The target, a Sulfolobales protein containing an ArnR1-like winged helix-turn-helix domain, had this sequence: MVKCSIEILNAILVAVYDATNGSLSAHVPLEAILRRFPGHLRGDVRRCVKELIKRGLLTLHPTRGSTTYQLTQRGLECATRLIKGEISSIEECY

The binder, a nanobody, started from this sequence: EVQLVESGGGLVQPGGSLRLSCAASGFIPGFLSIAWFRQAPGKEREFVAESFLSGTLKYGASVVGRFTMSRDDSKNTVYLQMNSLRAEDTAVYYCAALVLVRGSPPKYYWGQGTLVTVSS

Backbone model:
Amino acid sequence: MVKCSIEILNAILVAVYDATNGSLSAHVPLEAILRRFPGHLRGDVRRCVKELIKRGLLTLHPTRGSTTYQLTQRGLECATRLIKGEISSIEECY
Amino acid sequence: EVQLVESGGGLVQPGGSLRLSCAASGFIPGFLSIAWFRQAPGKEREFVAESFLSGTLKYGASVVGRFTMSRDDSKNTVYLQMNSLRAEDTAVYYCAALVLVRGSPPKYYWGQGTLVTVSS
Repeated sequence: MVKCSIEILNAILVAVYDATNGSLSAHVPLEAILRRFPGHLRGDVRRCVKELIKRGLLTLHPTRGSTTYQLTQRGLECATRLIKGEISSIEECY
Repeated sequence: EVQLVESGGGLVQPGGSLRLSCAASGFIPGFLSIAWFRQAPGKEREFVAESFLSGTLKYGASVVGRFTMSRDDSKNTVYLQMNSLRAEDTAVYYCAALVLVRGSPPKYYWGQGTLVTVSS
């Protein structure tokens, strides 16, 4: 079983923040997240997005044609703190 | 600005070993990992190994079991121990730092490269 590195989890949350421009109402397809990462990491990113959902930092937003991803309120707060340098890891977000 | 300095390249016989070093200097918020890539003449750049700050390691399929990565956190230096070298390992080896830049995709910052030649 391959664990998700904390660095990848942090980077995914920030990537979703950037892709949604910090909006709680915006949602993005998985491809919009994946293309923000080097190719050799995209398998890890695809797997690790699920962990952020389990932690309550992202949520799914189903559409008719695809599944999209969205920040939760906690996810937005956590991403903002990471970006401002107030914390160094999503583990500090409870 | 992050700066990366590779060293340790050279000529080695098949079956031999070589240790590469990559010293990182400078501070950049969002630093995620240091990786090794290589590029043989006429080929695309290939992922070799990566060490995340947390200690997680990742290896390319062509080097698993032969190459190992380690680091000295006190010196911000990573090492690539290359064992059981083959002619196919001949390439310029690049050290790269993965950095999360706000408003952009995560990006590698590249060193200058060090040449490894595996030849009789």

The site spanned the target's helical residues from Ile6 to Asp18, the stretch from Arg35 to Arg47, and a patch near Ile83. The starting binder had no reliably modelled pose. Every structure and binding effect described here was computed, not measured. Numbering runs sequentially along each chain, without an antibody scheme. Changes always refer to the binder, and each candidate was compared with the working design, the best one up to that point.

The Thr56Val variant, altered in CDR2, was predicted to bind far more tightly than the start. A pose emerged, with Val56 against the target's Ser5. Replacing a hydroxyl with a methyl may have eased packing there, though one small contact hardly explained so large a gain. This became the working design.

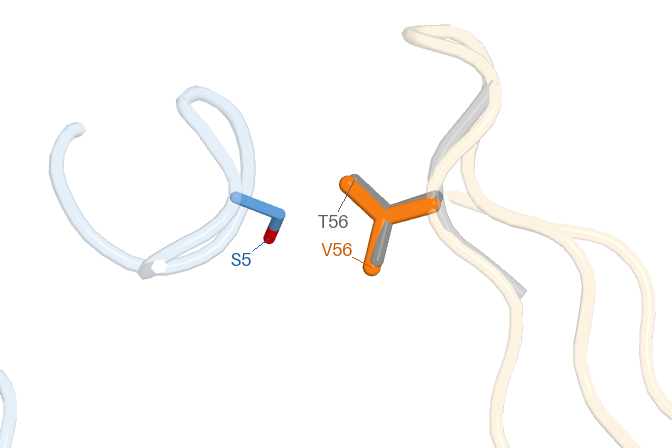
Thr56Val beside the target's Ser5, with the old side chain gray, the new one orange and target residues blue. The close-ups each come from a single predicted structure, whose polar contacts are dashed; a bond that most other predictions lack is treated as absent in the text.

Consider Phe52Ile, also in CDR2. Predicted affinity fell sharply. Phe52 had rested on the target's Ser5, Glu7 and Ile8, whereas isoleucine gave no dependable pose. The broad ring probably covered this surface in a way a smaller, branched side chain could not.

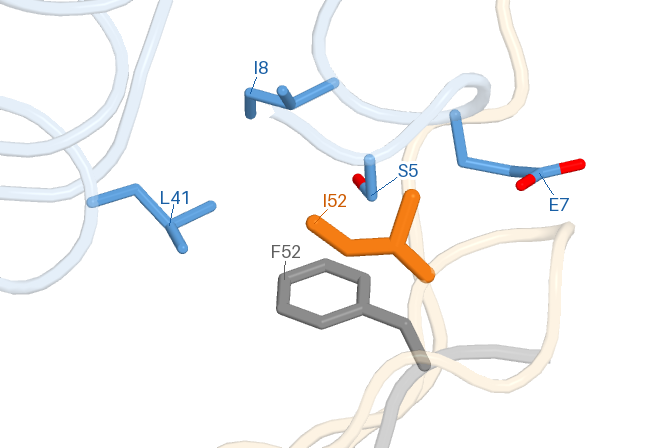
Phe52Ile with the target's Ser5, Glu7, Ile8 and Leu41.

With Leu32Tyr in CDR1, Ser54Asp in CDR2 and Tyr108Trp in CDR3, modelled binding was much worse. The pose dissolved, taking with it Leu32's packing and Ser54's hydrogen bonds at the target's Glu7, and Tyr108's contacts with Pro38 and His40. Aspartate may have repelled Glu7, but no change was tested alone.

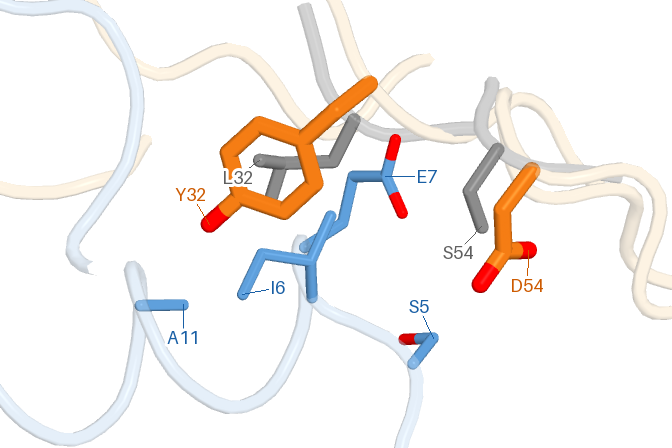
Ser54Asp and Leu32Tyr near the target's Ser5, Ile6, Glu7 and Ala11.

Put simply, Pro106Leu in CDR3 made the binder stick far more tightly in the model. Leucine kept proline's packing on the target's Phe37 and added a backbone-to-backbone hydrogen bond with Arg36, plausibly because it has the amide hydrogen that proline lacks. Elsewhere, the binder's Phe52 gained packing on Leu41, and its Arg102 on Asp18. The change was carried forward.

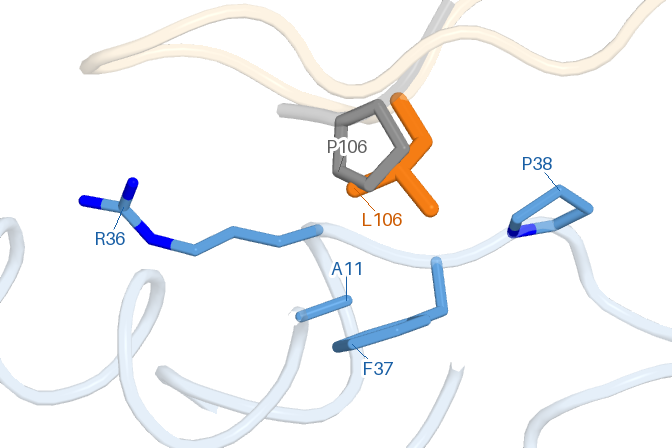
Pro106Leu with the target's Ala11, Arg36, Phe37 and Pro38.

Swapping in Glu50Asn, Leu53Asn and Val56Tyr, all in CDR2, left a much weaker predicted binder. Position 50 lost its hydrogen bond to the target's His40, while positions 53 and 56 kept their contacts with Glu7 and Ser5. The binder's Lys58 traded packing on His40 and Leu41 for a hydrogen bond to the His40 backbone. Disruption around His40 was a plausible cause.

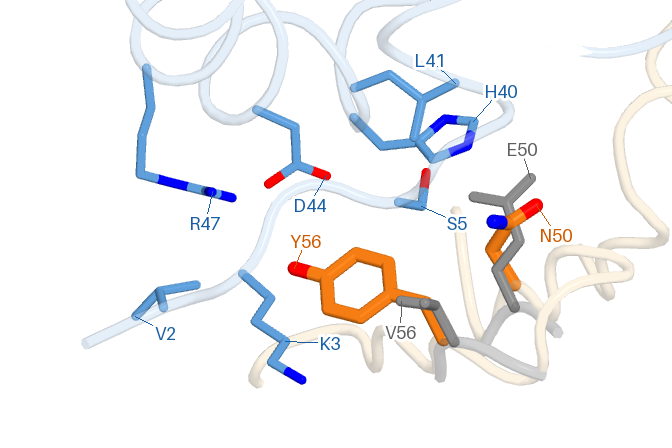
Val56Tyr and Glu50Asn near the target's Ser5, His40, Leu41 and Asp44.

In the calculations, Leu106Val appeared to compromise binding. Valine retained the target's Arg36 and Phe37 as partners, but the binder's Phe52 came off Leu41. The shorter side chain may have seated the binder differently.

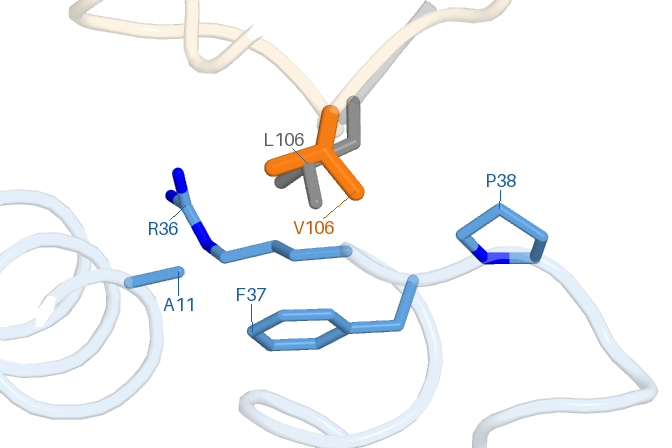
Leu106Val with the target's Arg36, Phe37 and Pro38.

The candidate combining Val56Thr with CDR3's Val101Arg and Leu106Val was predicted to bind less tightly. Thr56 still met the target's Ser5, so valine was not essential for a pose, and position 101 found no steady partner with either residue. Despite new packing on Pro38, Tyr17 and Leu41, the binder's Phe52 left Leu41 and its Lys58 stopped packing on His40 and Leu41.

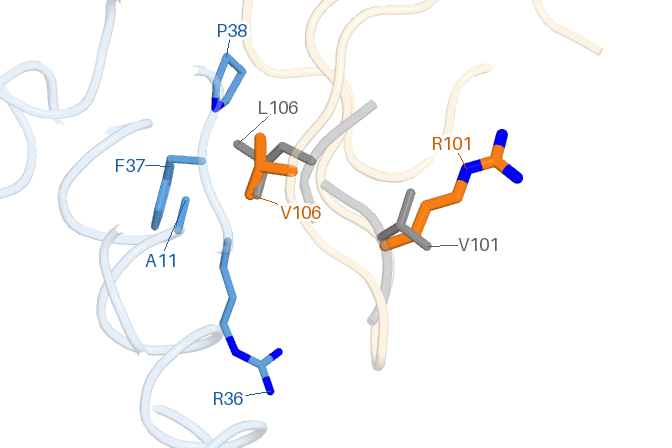
Leu106Val and Val101Arg, shown with the target's Arg36, Phe37 and Pro38.

Take Leu106Gln. Computed affinity dropped steeply. Glutamine lay against the target's Phe37 and Pro38 but lost the backbone bond to Arg36, and the binder's Phe52 again left Leu41. A polar amide probably suited this nonpolar patch poorly.

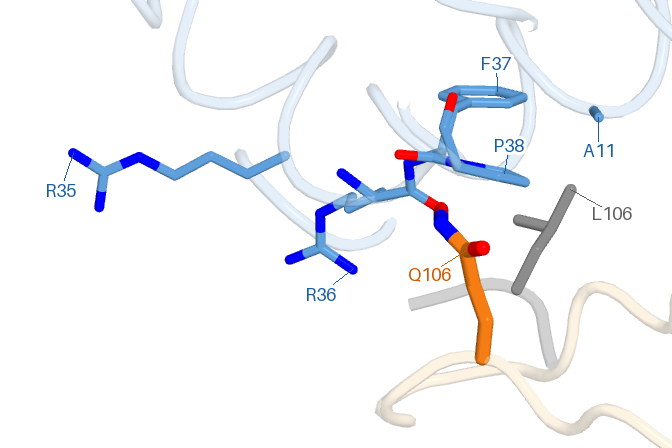
Leu106Gln with the target's Arg35, Arg36, Phe37 and Pro38.

As for Leu98Tyr, Leu100Ile and Leu106Ile, all in CDR3, the model had them binding far worse. Tyr98 added the target's Leu41 to its Pro38 contact, position 100 exchanged Ala11 for Asn10, and Ile106 reached Ala11 but lost the Arg36 bond. The binder's Arg102 also lost its salt bridge to Asp18. The new packing apparently could not repay those polar losses.

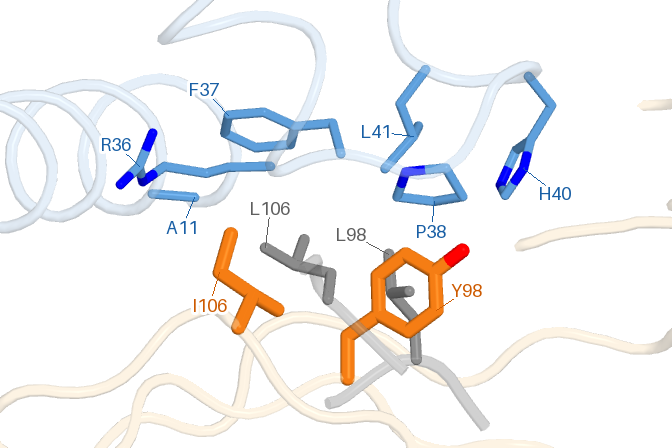
Leu106Ile and Leu98Tyr near the target's Ala11, Arg36, Phe37, Pro38 and Leu41.

Together, Lys58Arg in CDR2 with Arg102Gln and Tyr108Ser in CDR3 made the binder stick far less tightly in the prediction. No reliable pose remained. The original residues had formed salt bridges to the target's Asp44 and Asp18 and a hydrogen bond to His40, respectively. Removing a charge and a ring at once may have been too costly.

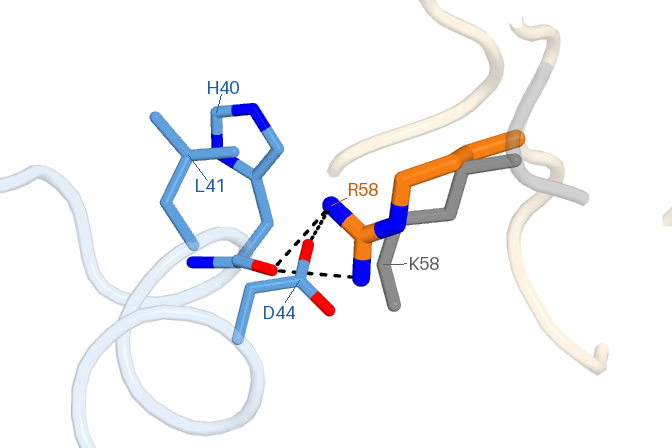
Lys58Arg with the target's His40, Leu41 and Asp44.

Swapping in Val101Leu left an equally good binder by prediction. Valine had no steady contact and leucine merely grazed the target's Asp18, so this position seemed to contribute little. The working design kept valine.

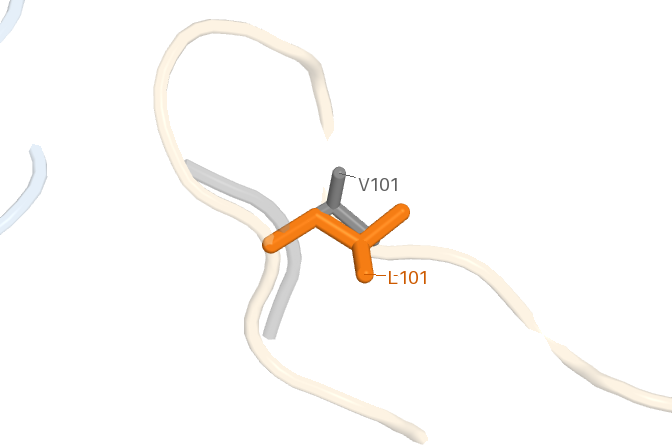
Val101Leu, with no target residue close enough to be drawn.

Computationally, Gly103Ala in CDR3 appeared neutral. Both residues hydrogen-bonded to the target's Asp18 through their backbone, which a methyl group apparently neither helped nor hindered. Glycine stayed.

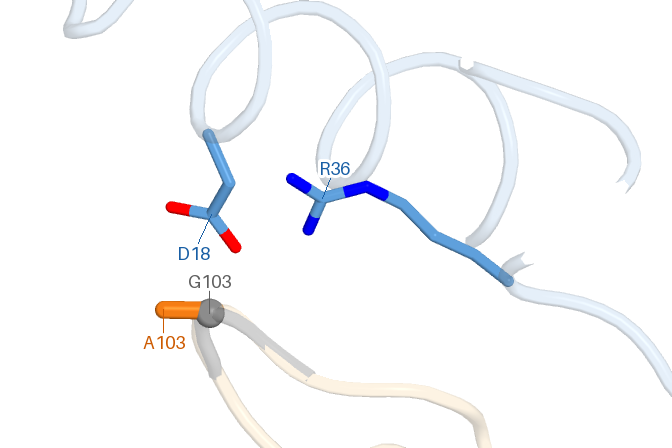
Gly103Ala with the target's Asp18 and Arg36.

The Leu106Tyr variant was expected to bind less tightly. Tyrosine preserved the contacts with the target's Arg36 and Phe37, added packing on Ala11 and Arg36, and hydrogen-bonded to the Ala11 backbone. However, the binder's Pro105 came off Arg36, perhaps displaced by the larger ring. Extra contacts did not guarantee a better prediction.

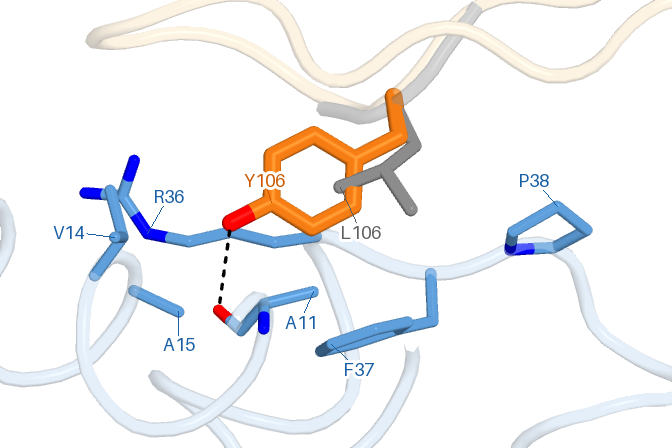
Leu106Tyr with the target's Ala11, Val14, Arg36 and Phe37.

Consider Pro29Arg in CDR1, together with Val56Tyr and Gly103Asn. Predicted affinity rose. Tyr56 kept the target's Ser5 and reached Asp44, packing against it and forming a hydrogen bond. Asn103 added packing to the existing backbone bond with Asp18, and Arg29 brushed Gly85 where proline had had no steady contact. The binder's Phe52 lost Ser5. None could be credited alone, and all three entered the working design.

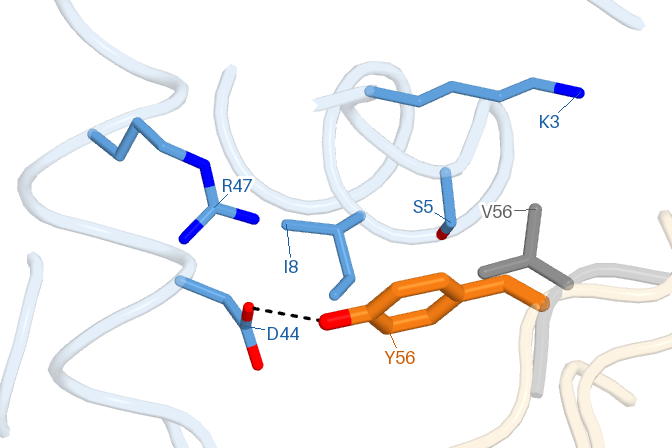
Val56Tyr with the target's Lys3, Ser5, Ile8, Asp44 and Arg47.

With Leu98Phe, the modelled binding was far worse. Leucine had only skimmed the target's Pro38 and Leu41, whereas phenylalanine pressed against both, and the binder's Tyr56 lost its hydrogen bond to Asp44. Extra bulk may have pushed the partners out of register.

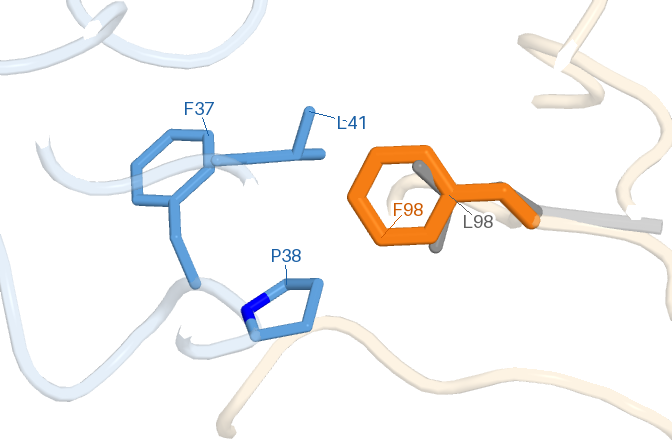
Leu98Phe with the target's Phe37, Pro38 and Leu41.

In short, Phe52Ala, Lys58Arg and Arg102Lys greatly loosened the binder's predicted hold. No credible pose survived to retain Phe52's packing on the target's Glu7, Ile8 and Leu41, or the salt bridges to Asp44 and Asp18. Both positive charges were conserved, so losing the ring was a reasonable suspect, as with Phe52Ile.

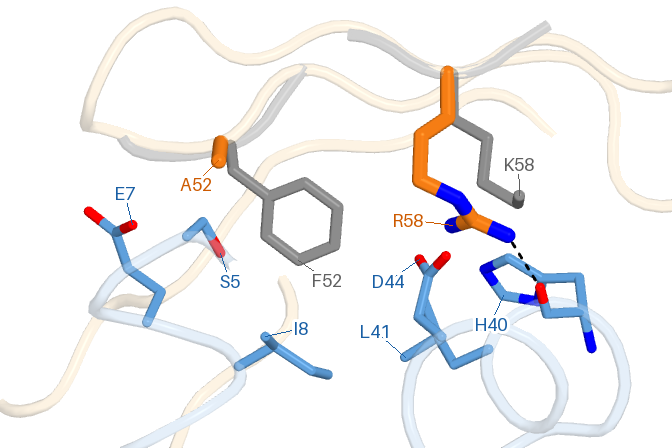
Lys58Arg and Phe52Ala near the target's Glu7, Ile8, His40, Leu41 and Asp44.

Introducing Phe52Lys with CDR3's Pro105Phe and Leu106Phe left a far weaker binder in the model. The pose was lost, including the contacts of positions 105 and 106 with the target's Arg36 and Phe37. A charge had replaced the Phe52 ring while two bulky rings entered CDR3, and either could have been responsible.

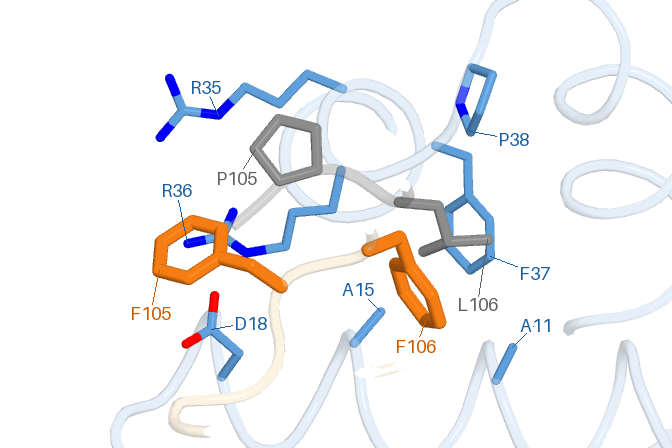
Leu106Phe and Pro105Phe near the target's Ala11, Asp18, Arg36 and Phe37.

According to the predictions, Tyr56His appeared neutral. Histidine kept the target's Ser5 but gave up Asp44, while the binder's Phe52 regained Ser5. Tyrosine's hydrogen bond therefore seemed dispensable, though the working design retained it.

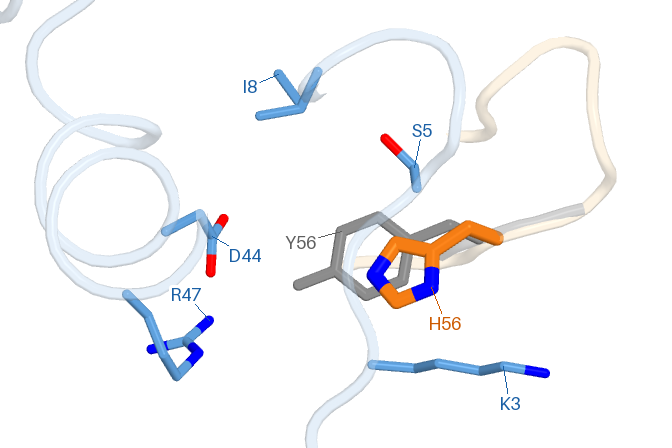
Tyr56His with the target's Ser5, Ile8, Asp44 and Arg47.

The best design overall carried Pro29Arg, Thr56Tyr, Gly103Asn and Pro106Leu. It had a confidently modelled interface and was predicted to bind far better than the start.

Its sequence was: EVQLVESGGGLVQPGGSLRLSCAASGFIRGFLSIAWFRQAPGKEREFVAESFLSGYLKYGASVVGRFTMSRDDSKNTVYLQMNSLRAEDTAVYYCAALVLVRNSPLKYYWGQGTLVTVSS

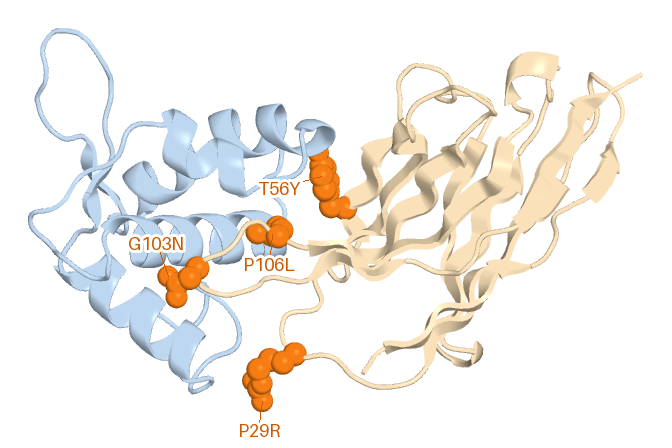
The final complex, with the target pale blue, the binder pale orange and side chains that differ from the start as orange spheres.

The predictions favored a binder with an aromatic ring at position 52, covering the target's Glu7, Ile8 and Leu41, and leucine at 106, lying on Phe37 with its backbone bonded to Arg36. Proline, valine, glutamine and tyrosine all fared worse at 106. Position 56 accepted valine, tyrosine or histidine against Ser5, while 101 and 103 tolerated modest changes.

The favored designs also kept the binder's Lys58 and Arg102 paired with the target's Asp44 and Asp18, its Glu50 and Tyr108 hydrogen-bonded to His40, and its Ser54 bonded to Glu7, although these were only ever changed in combinations. The predictions argued against removing the ring at 52, putting a ring at 98, or gaining local packing at the expense of established contacts elsewhere.